# Side-chain edits to a minibinder for a STAS/SEC14 domain protein

The target was a STAS/SEC14 domain-containing protein from Desulfovibrionaceae, possibly a single domain of a longer chain. Its binding site was mostly helical and mixed hydrophobic side chains with polar and charged ones.

Target sequence: MSFDLLFEIRDGYVVGVVTGVIDTPEELLRKIRTMVHKGLDSHLTRFLMDERGLELRLDPHDIIQVADLLEEHNIQSMGGRSACLCNPRLMEQYRACETVYHNRSLSYRVFEREEEAVAWLMR

The starting minibinder had 77 residues: QEEEDEEEEKEEEKREILMAMQLFLFLFHIERYEFRMALRRAPNDPEKREKAIEAYEEFLEEFLEEFEELLEELARQ

Co-folded model of the target and the binder:
Amino acid sequence: MSFDLLFEIRDGYVVGVVTGVIDTPEELLRKIRTMVHKGLDSHLTRFLMDERGLELRLDPHDIIQVADLLEEHNIQSMGGRSACLCNPRLMEQYRACETVYHNRSLSYRVFEREEEAVAWLMR
Amino acid sequence: QEEEDEEEEKEEEKREILMAMQLFLFLFHIERYEFRMALRRAPNDPEKREKAIEAYEEFLEEFLEEFEELLEELARQ
Repeated sequence: MSFDLLFEIRDGYVVGVVTGVIDTPEELLRKIRTMVHKGLDSHLTRFLMDERGLELRLDPHDIIQVADLLEEHNIQSMGGRSACLCNPRLMEQYRACETVYHNRSLSYRVFEREEEAVAWLMR
Repeated sequence: QEEEDEEEEKEEEKREILMAMQLFLFLFHIERYEFRMALRRAPNDPEKREKAIEAYEEFLEEFLEEFEELLEELARQ
């Protein structure tokens, strides 16, 4: 499957809008790679990822594999944050991702409302 | 005061370059991982394997060029 990713720069953070399907860890890593490139280009480390149009079809092993790779490369020490907006029907799945990332000190939180996400992201 | 501010600014610039280098190394590992998976998914498809190799080689050329630029910038600090 595949996804589309569009970025917008705001004052102090990057907005990414993701639509389509992610059903392999390689696709999730490709999204993350693109986010890192954008962060490097814009000199920003805070992301608001609007994934309400994304169907995330990864099992827990896939998420753990990606999170382990992030931790191995000390991404958690970069001082960044990612706030994610998800399809409410997928909230349970996204909360599981939140736990996996948090256990590795990755700053990532899932929200239903953009206002709450931005408030946390800019704290 | 002025000397302390300049030294702090130079140290911050070095940290930014080192952070960028670490992120580029992470990007390299992601690309290598994707490359290895592409080969595993197409063990008997020469066309798909060649396309994966060409994409990876193109990435490596771009990566080396960008990484060398960061090294030169770091050397100037």

Nothing was measured, and every statement about binding was inferred from predicted structures. Each design was made from, and compared with, the best one so far, called the reference.

## The binder's first helix across the site

The first design combined H29N and Y33D and was predicted to bind better than the start. Binder N29 kept the histidine's contact with target H73. Y33 had lain against target E26 and L29 and hydrogen-bonded to Q65, whereas D33 met L69 and hydrogen-bonded to H73. Binder E34 also gained contacts with target L29 and R30. A short carboxylate plausibly suited the nearby histidine, although neither edit was tested alone. Both were carried forward.

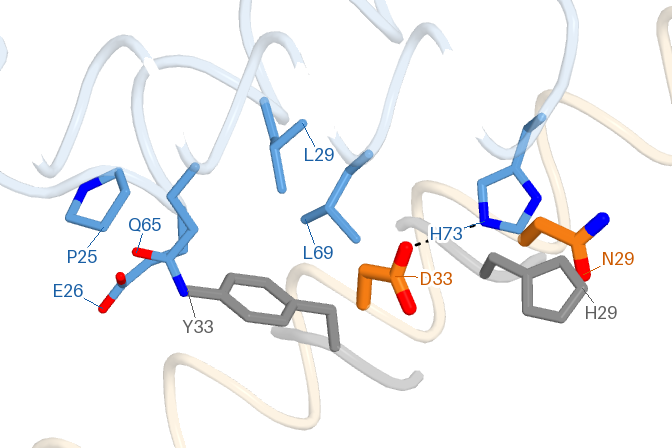
Y33D and H29N, with old side chains in gray, new ones in orange, and target residues including Q65, L69 and H73 in blue. Throughout, dashed lines are the polar contacts of just the one model drawn; some don't hold up in repeat predictions, and the text doesn't count them.

F26Y with L27K was predicted to weaken binding greatly. In the reference, F26 sat among target V36, L70, H73, I75 and M78, while L27 lay against R33, V36 and H37. The edited binder could not be placed reliably. A hydroxyl in a largely nonpolar pocket and a positive charge beside target R33 were both possible causes.

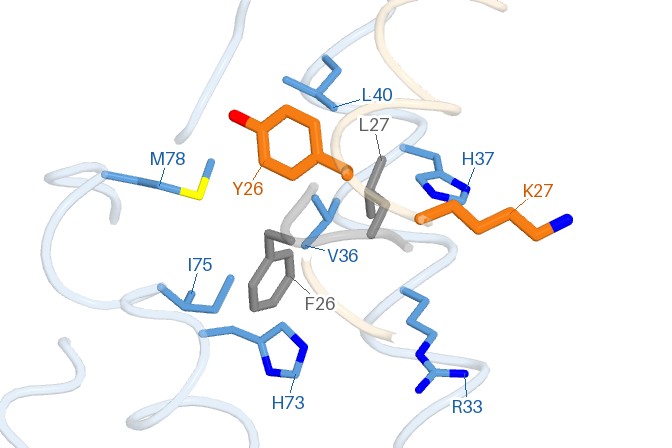
F26Y and L27K near target R33, V36, H37, I75 and M78.

A38Y left predicted binding about the same and was not kept. Alanine and tyrosine alike only grazed target E26, so the ring apparently found little new surface to cover.

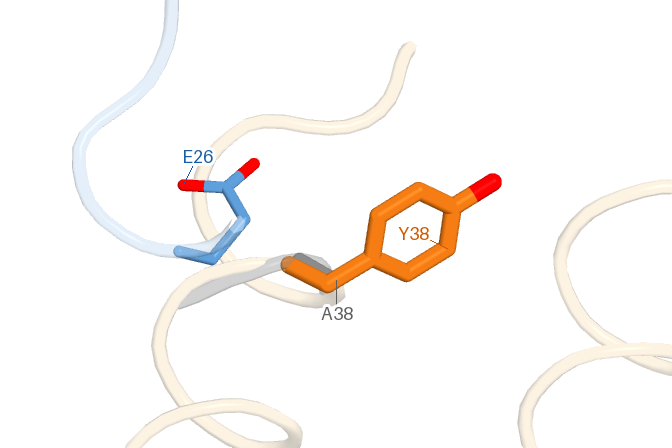
A38Y beside target E26.

The design carrying N29K and M37F was much less likely to bind, by the model. N29 had touched target H73, and M37 had spanned target P25, E26, L29 and Q65. No dependable complex emerged. Lysine may have been too long for its place, or a rigid ring unable to follow the surface as methionine had.

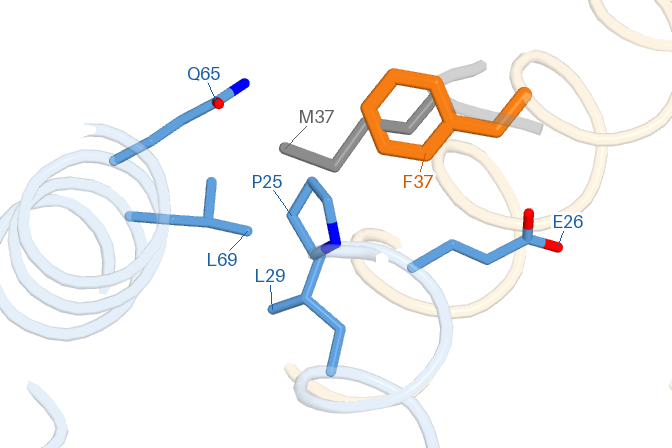
M37F among target P25, E26, L29 and Q65.

D33F and E34Q together were predicted to bind far worse. D33 had supplied the hydrogen bond to target H73, while E34 had formed a salt bridge with target R33 and a hydrogen bond to the backbone of R30. The new arrangement was uncertain, but phenylalanine could not replace that bond to H73, nor neutral glutamine the salt bridge.

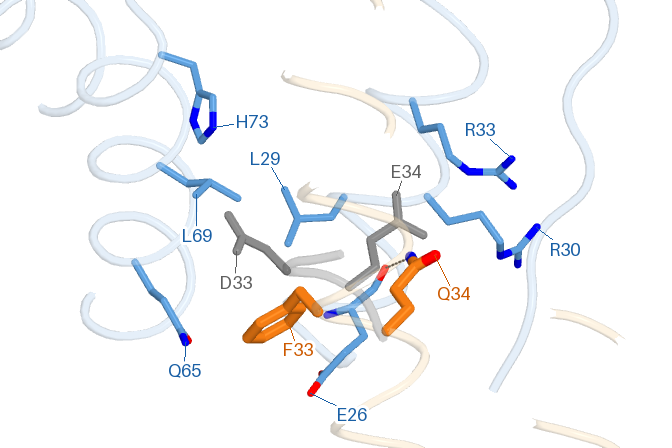
D33F and E34Q with target R30, R33, L69 and H73.

## The hydrophobic patch and target H73

Pairing F24W with F26H sharply weakened predicted binding. F24 had rested on target L40, and F26 had occupied the pocket lined by V36, L70 and I75. The model gave no trustworthy placement. A smaller, polar histidine probably suited that pocket poorly, though the bulk of tryptophan could also have contributed.

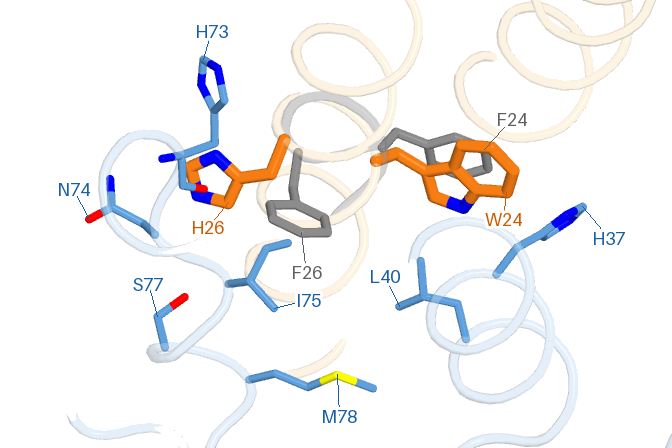
F24W and F26H near target L40, H73, I75 and M78.

I30L was predicted to bind worse. Isoleucine had contacted target L29 and R33, whereas leucine exchanged L29 for L70, which binder F26 no longer reached. Moving the side-chain branch may have disturbed the fit of the neighboring ring.

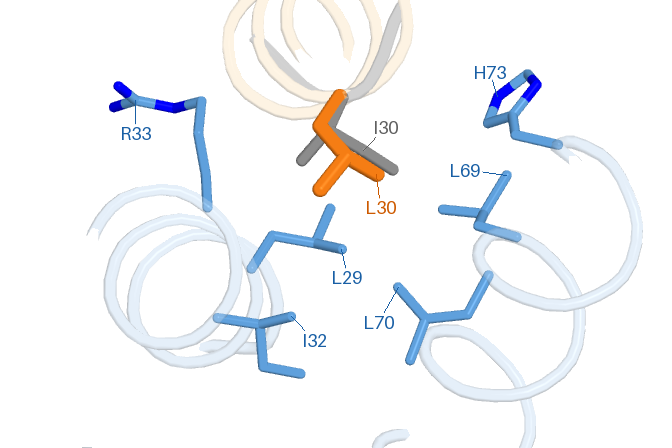
I30L among target L29, R33 and L70.

D33T alone made binding much less likely, by the model. Aspartate had touched target L69 and hydrogen-bonded to H73, and with threonine the binder found no convincing position. This single edit suggested that a small polar group was not enough here, and that the reach or charge of the carboxylate mattered.

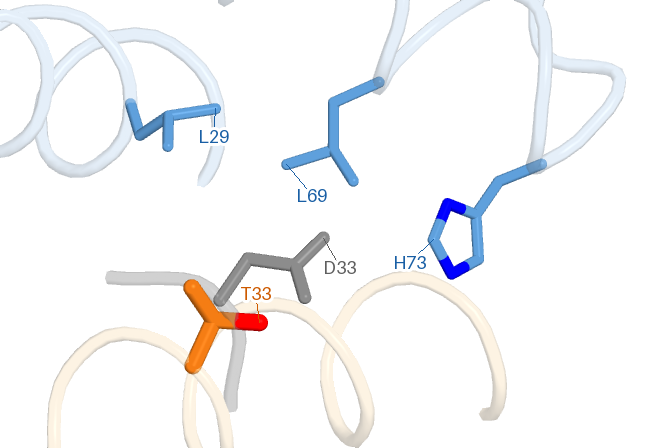
D33T near target L29, L69 and H73.

Q22Y with F26W was predicted to weaken binding. Binder position 22 stayed marginal, brushing target H73, N74 and S77 instead of M78. W26 retained the pocket contacts of phenylalanine and added a hydrogen bond to the backbone of target H73, a residue that binder I30 now also touched. The contacts did not explain the decline.

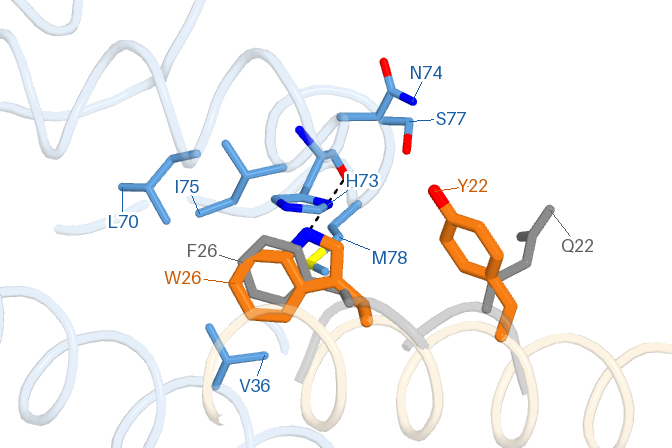
Q22Y and F26W with target V36, L70, H73, I75 and M78.

## The flanks of the site and the binder's second helix

The design with L27I and M37L was predicted to bind better. I27 kept the contacts with target R33, V36 and H37. L37 stayed against target P25 and E26 but gave up methionine's contacts with L29 and Q65. Both positions remained hydrophobic, and a better shape or lower flexibility may have helped, though the credit could not be divided. This design became the reference.

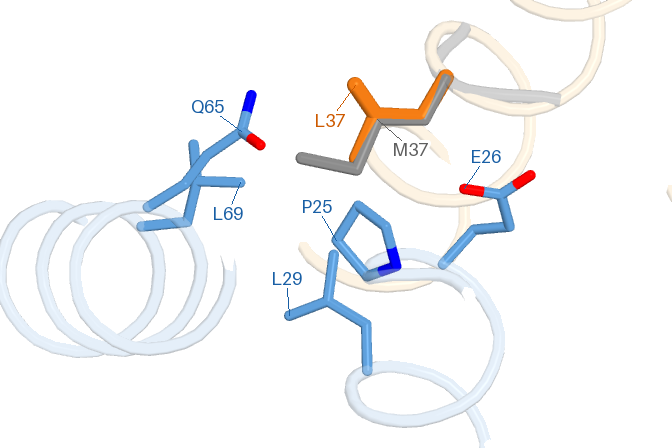
M37L near target P25, E26, L29 and Q65.

A55E made no appreciable difference to predicted binding and was not retained. The position lay on the binder's second helix, where neither side chain made lasting contact with the target.

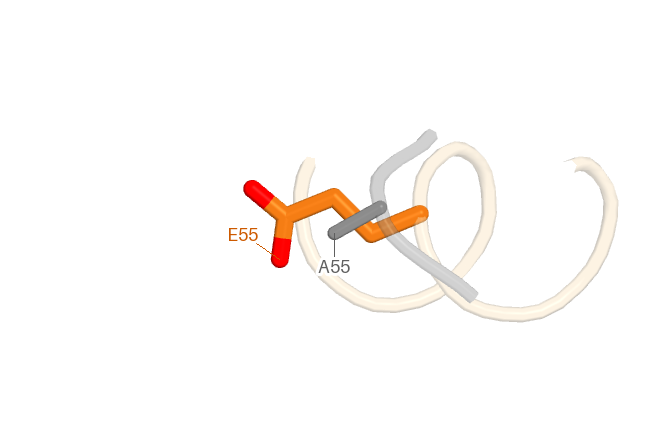
A55E, with no target residue close enough to be drawn.

With A20M, predicted binding became far weaker. Alanine had only skimmed target L40, and methionine settled against it. Other contacts shifted: binder M19 gained target M78 as F26 lost it, and binder D33 lost both target L69 and its hydrogen bond to H73. The added bulk may have displaced the helix, improving local packing at the expense of interactions farther along.

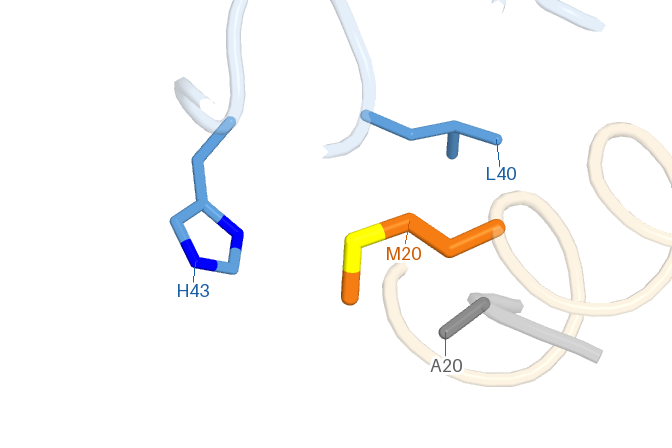
A20M beside target L40 and H43.

## Around target R33

I30L, tried again on the current reference, left predicted binding essentially unchanged. Leucine again traded target L29 for L70 while keeping R33, but this time binder F26 lost no contact. That difference fitted the idea that the earlier penalty came from disturbing F26. The reference kept isoleucine.

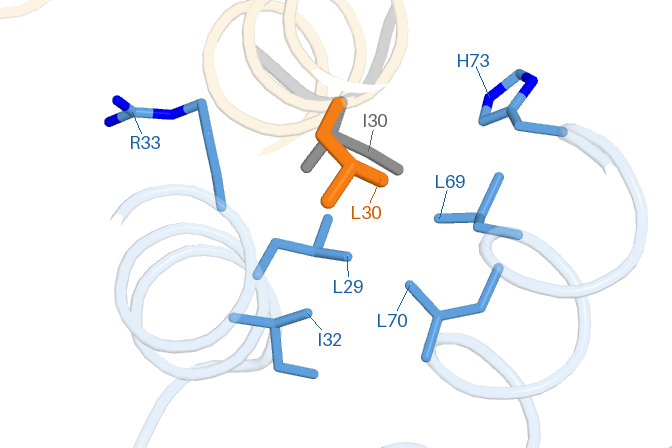
I30L with target L29, R33 and L70.

E31M was predicted to strengthen binding. Glutamate had formed a salt bridge with target R33. Methionine kept the contact without the charge, and binder F59 now reached R33 too. Arginine offers a nonpolar stem as well as a charged tip, and with binder E34 available to pair with the tip, hydrophobic cover may have been worth more than a second carboxylate. M31 was carried forward.

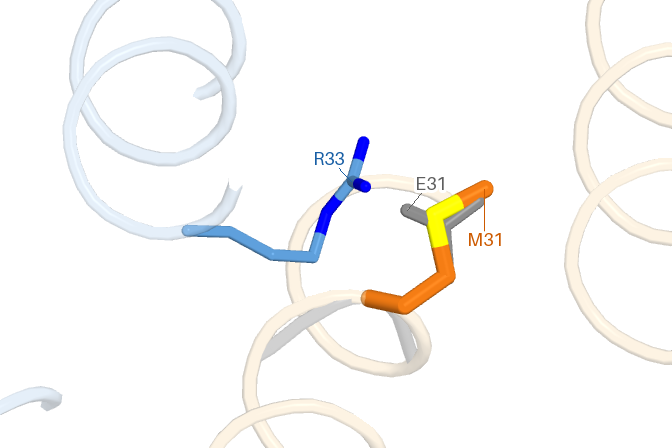
E31M beside target R33.

M31I made the design less likely to bind, by the model. Isoleucine still touched target R33, but binder E34 lost its hydrogen bond to the backbone of target R30, and binder R41 lost its packing against target E26. Hydrophobicity alone therefore seemed insufficient, and the flexible, unbranched methionine probably fitted more easily.

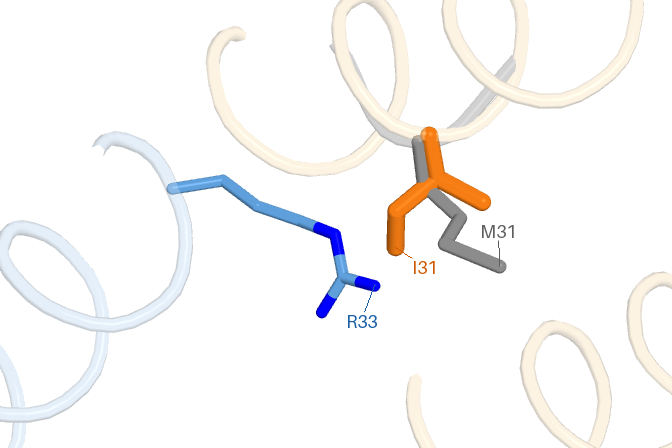
M31I beside target R33.

## Target L40 and the neighboring pocket

F24L improved predicted binding and entered the reference. Leucine rested on target L40 as phenylalanine had, while binder F59 lost its contact with target R33. A smaller aliphatic group may have sat more comfortably here, but the contacts offered no clear explanation.

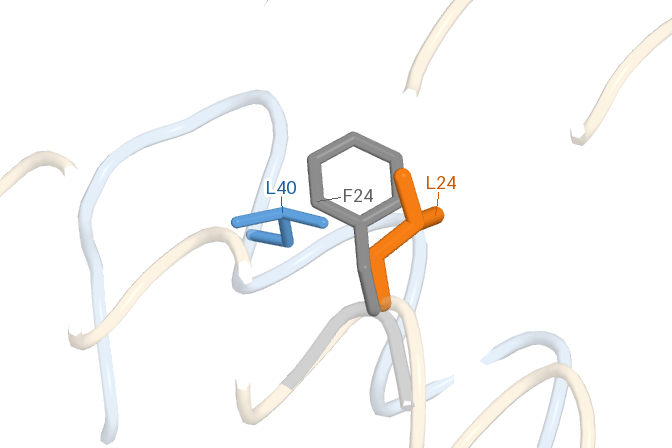
F24L beside target L40.

Q22M combined with F26Y was predicted to bind worse. M22 lost glutamine's faint contact with target M78. Y26 kept target I75 and M78 but left V36, L70 and H73, hydrogen-bonding instead to S77 and the backbone of N74. The hydroxyl may have drawn the ring partly out of the pocket toward polar partners, although its effect was not separated from that of Q22M.

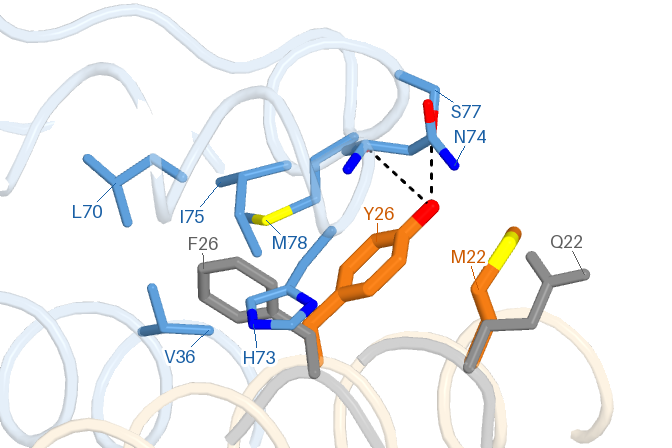
Q22M and F26Y with target V36, L70, N74, S77 and M78.

## The interface as a whole

The best design carried F24L, L27I, H29N, E31M, Y33D and M37L. It was predicted to bind far better than the start, and its interface was modelled with confidence.

Final sequence: QEEEDEEEEKEEEKREILMAMQLLLFIFNIMRDEFRLALRRAPNDPEKREKAIEAYEEFLEEFLEEFEELLEELARQ

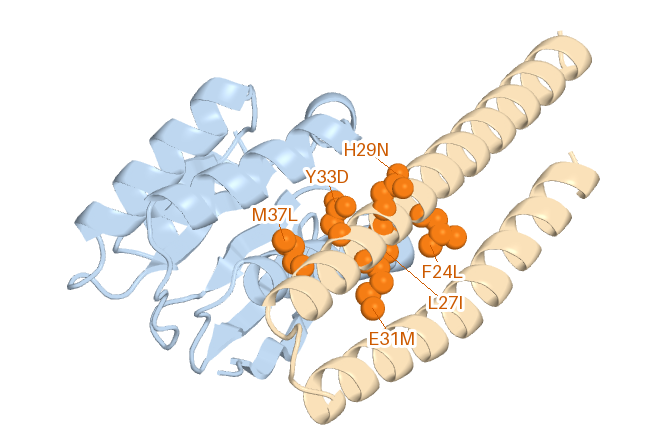
The final complex, with the target in pale blue, the binder in pale orange, and side chains that differ from the start as orange spheres.

The predictions favored a binder whose first helix presented a hydrophobic stripe. F26 filled the pocket formed by target V36, L70, H73, I75 and M78. Binder L23 and L24 covered target L40, binder I27, I30 and the unbranched M31 surrounded target R33, and binder L37 met target P25 and E26. Polar residues completed the face: binder N29 and D33 engaged target H73, while binder E34 and R41 formed salt bridges with target R33 and E26, respectively.

Single edits argued against methionine at binder position 20, isoleucine at 31 and threonine at 33, and leucine at 30 brought no benefit. Every design that replaced F26 was predicted to bind worse, as were those with lysine at 27 or 29, phenylalanine at 33 or 37, or glutamine at 34, though all of these were paired edits. Overall, the model favored keeping phenylalanine in the pocket, moderately sized nonpolar side chains around it and carboxylates at 33 and 34, rather than adding bulk to gain contacts.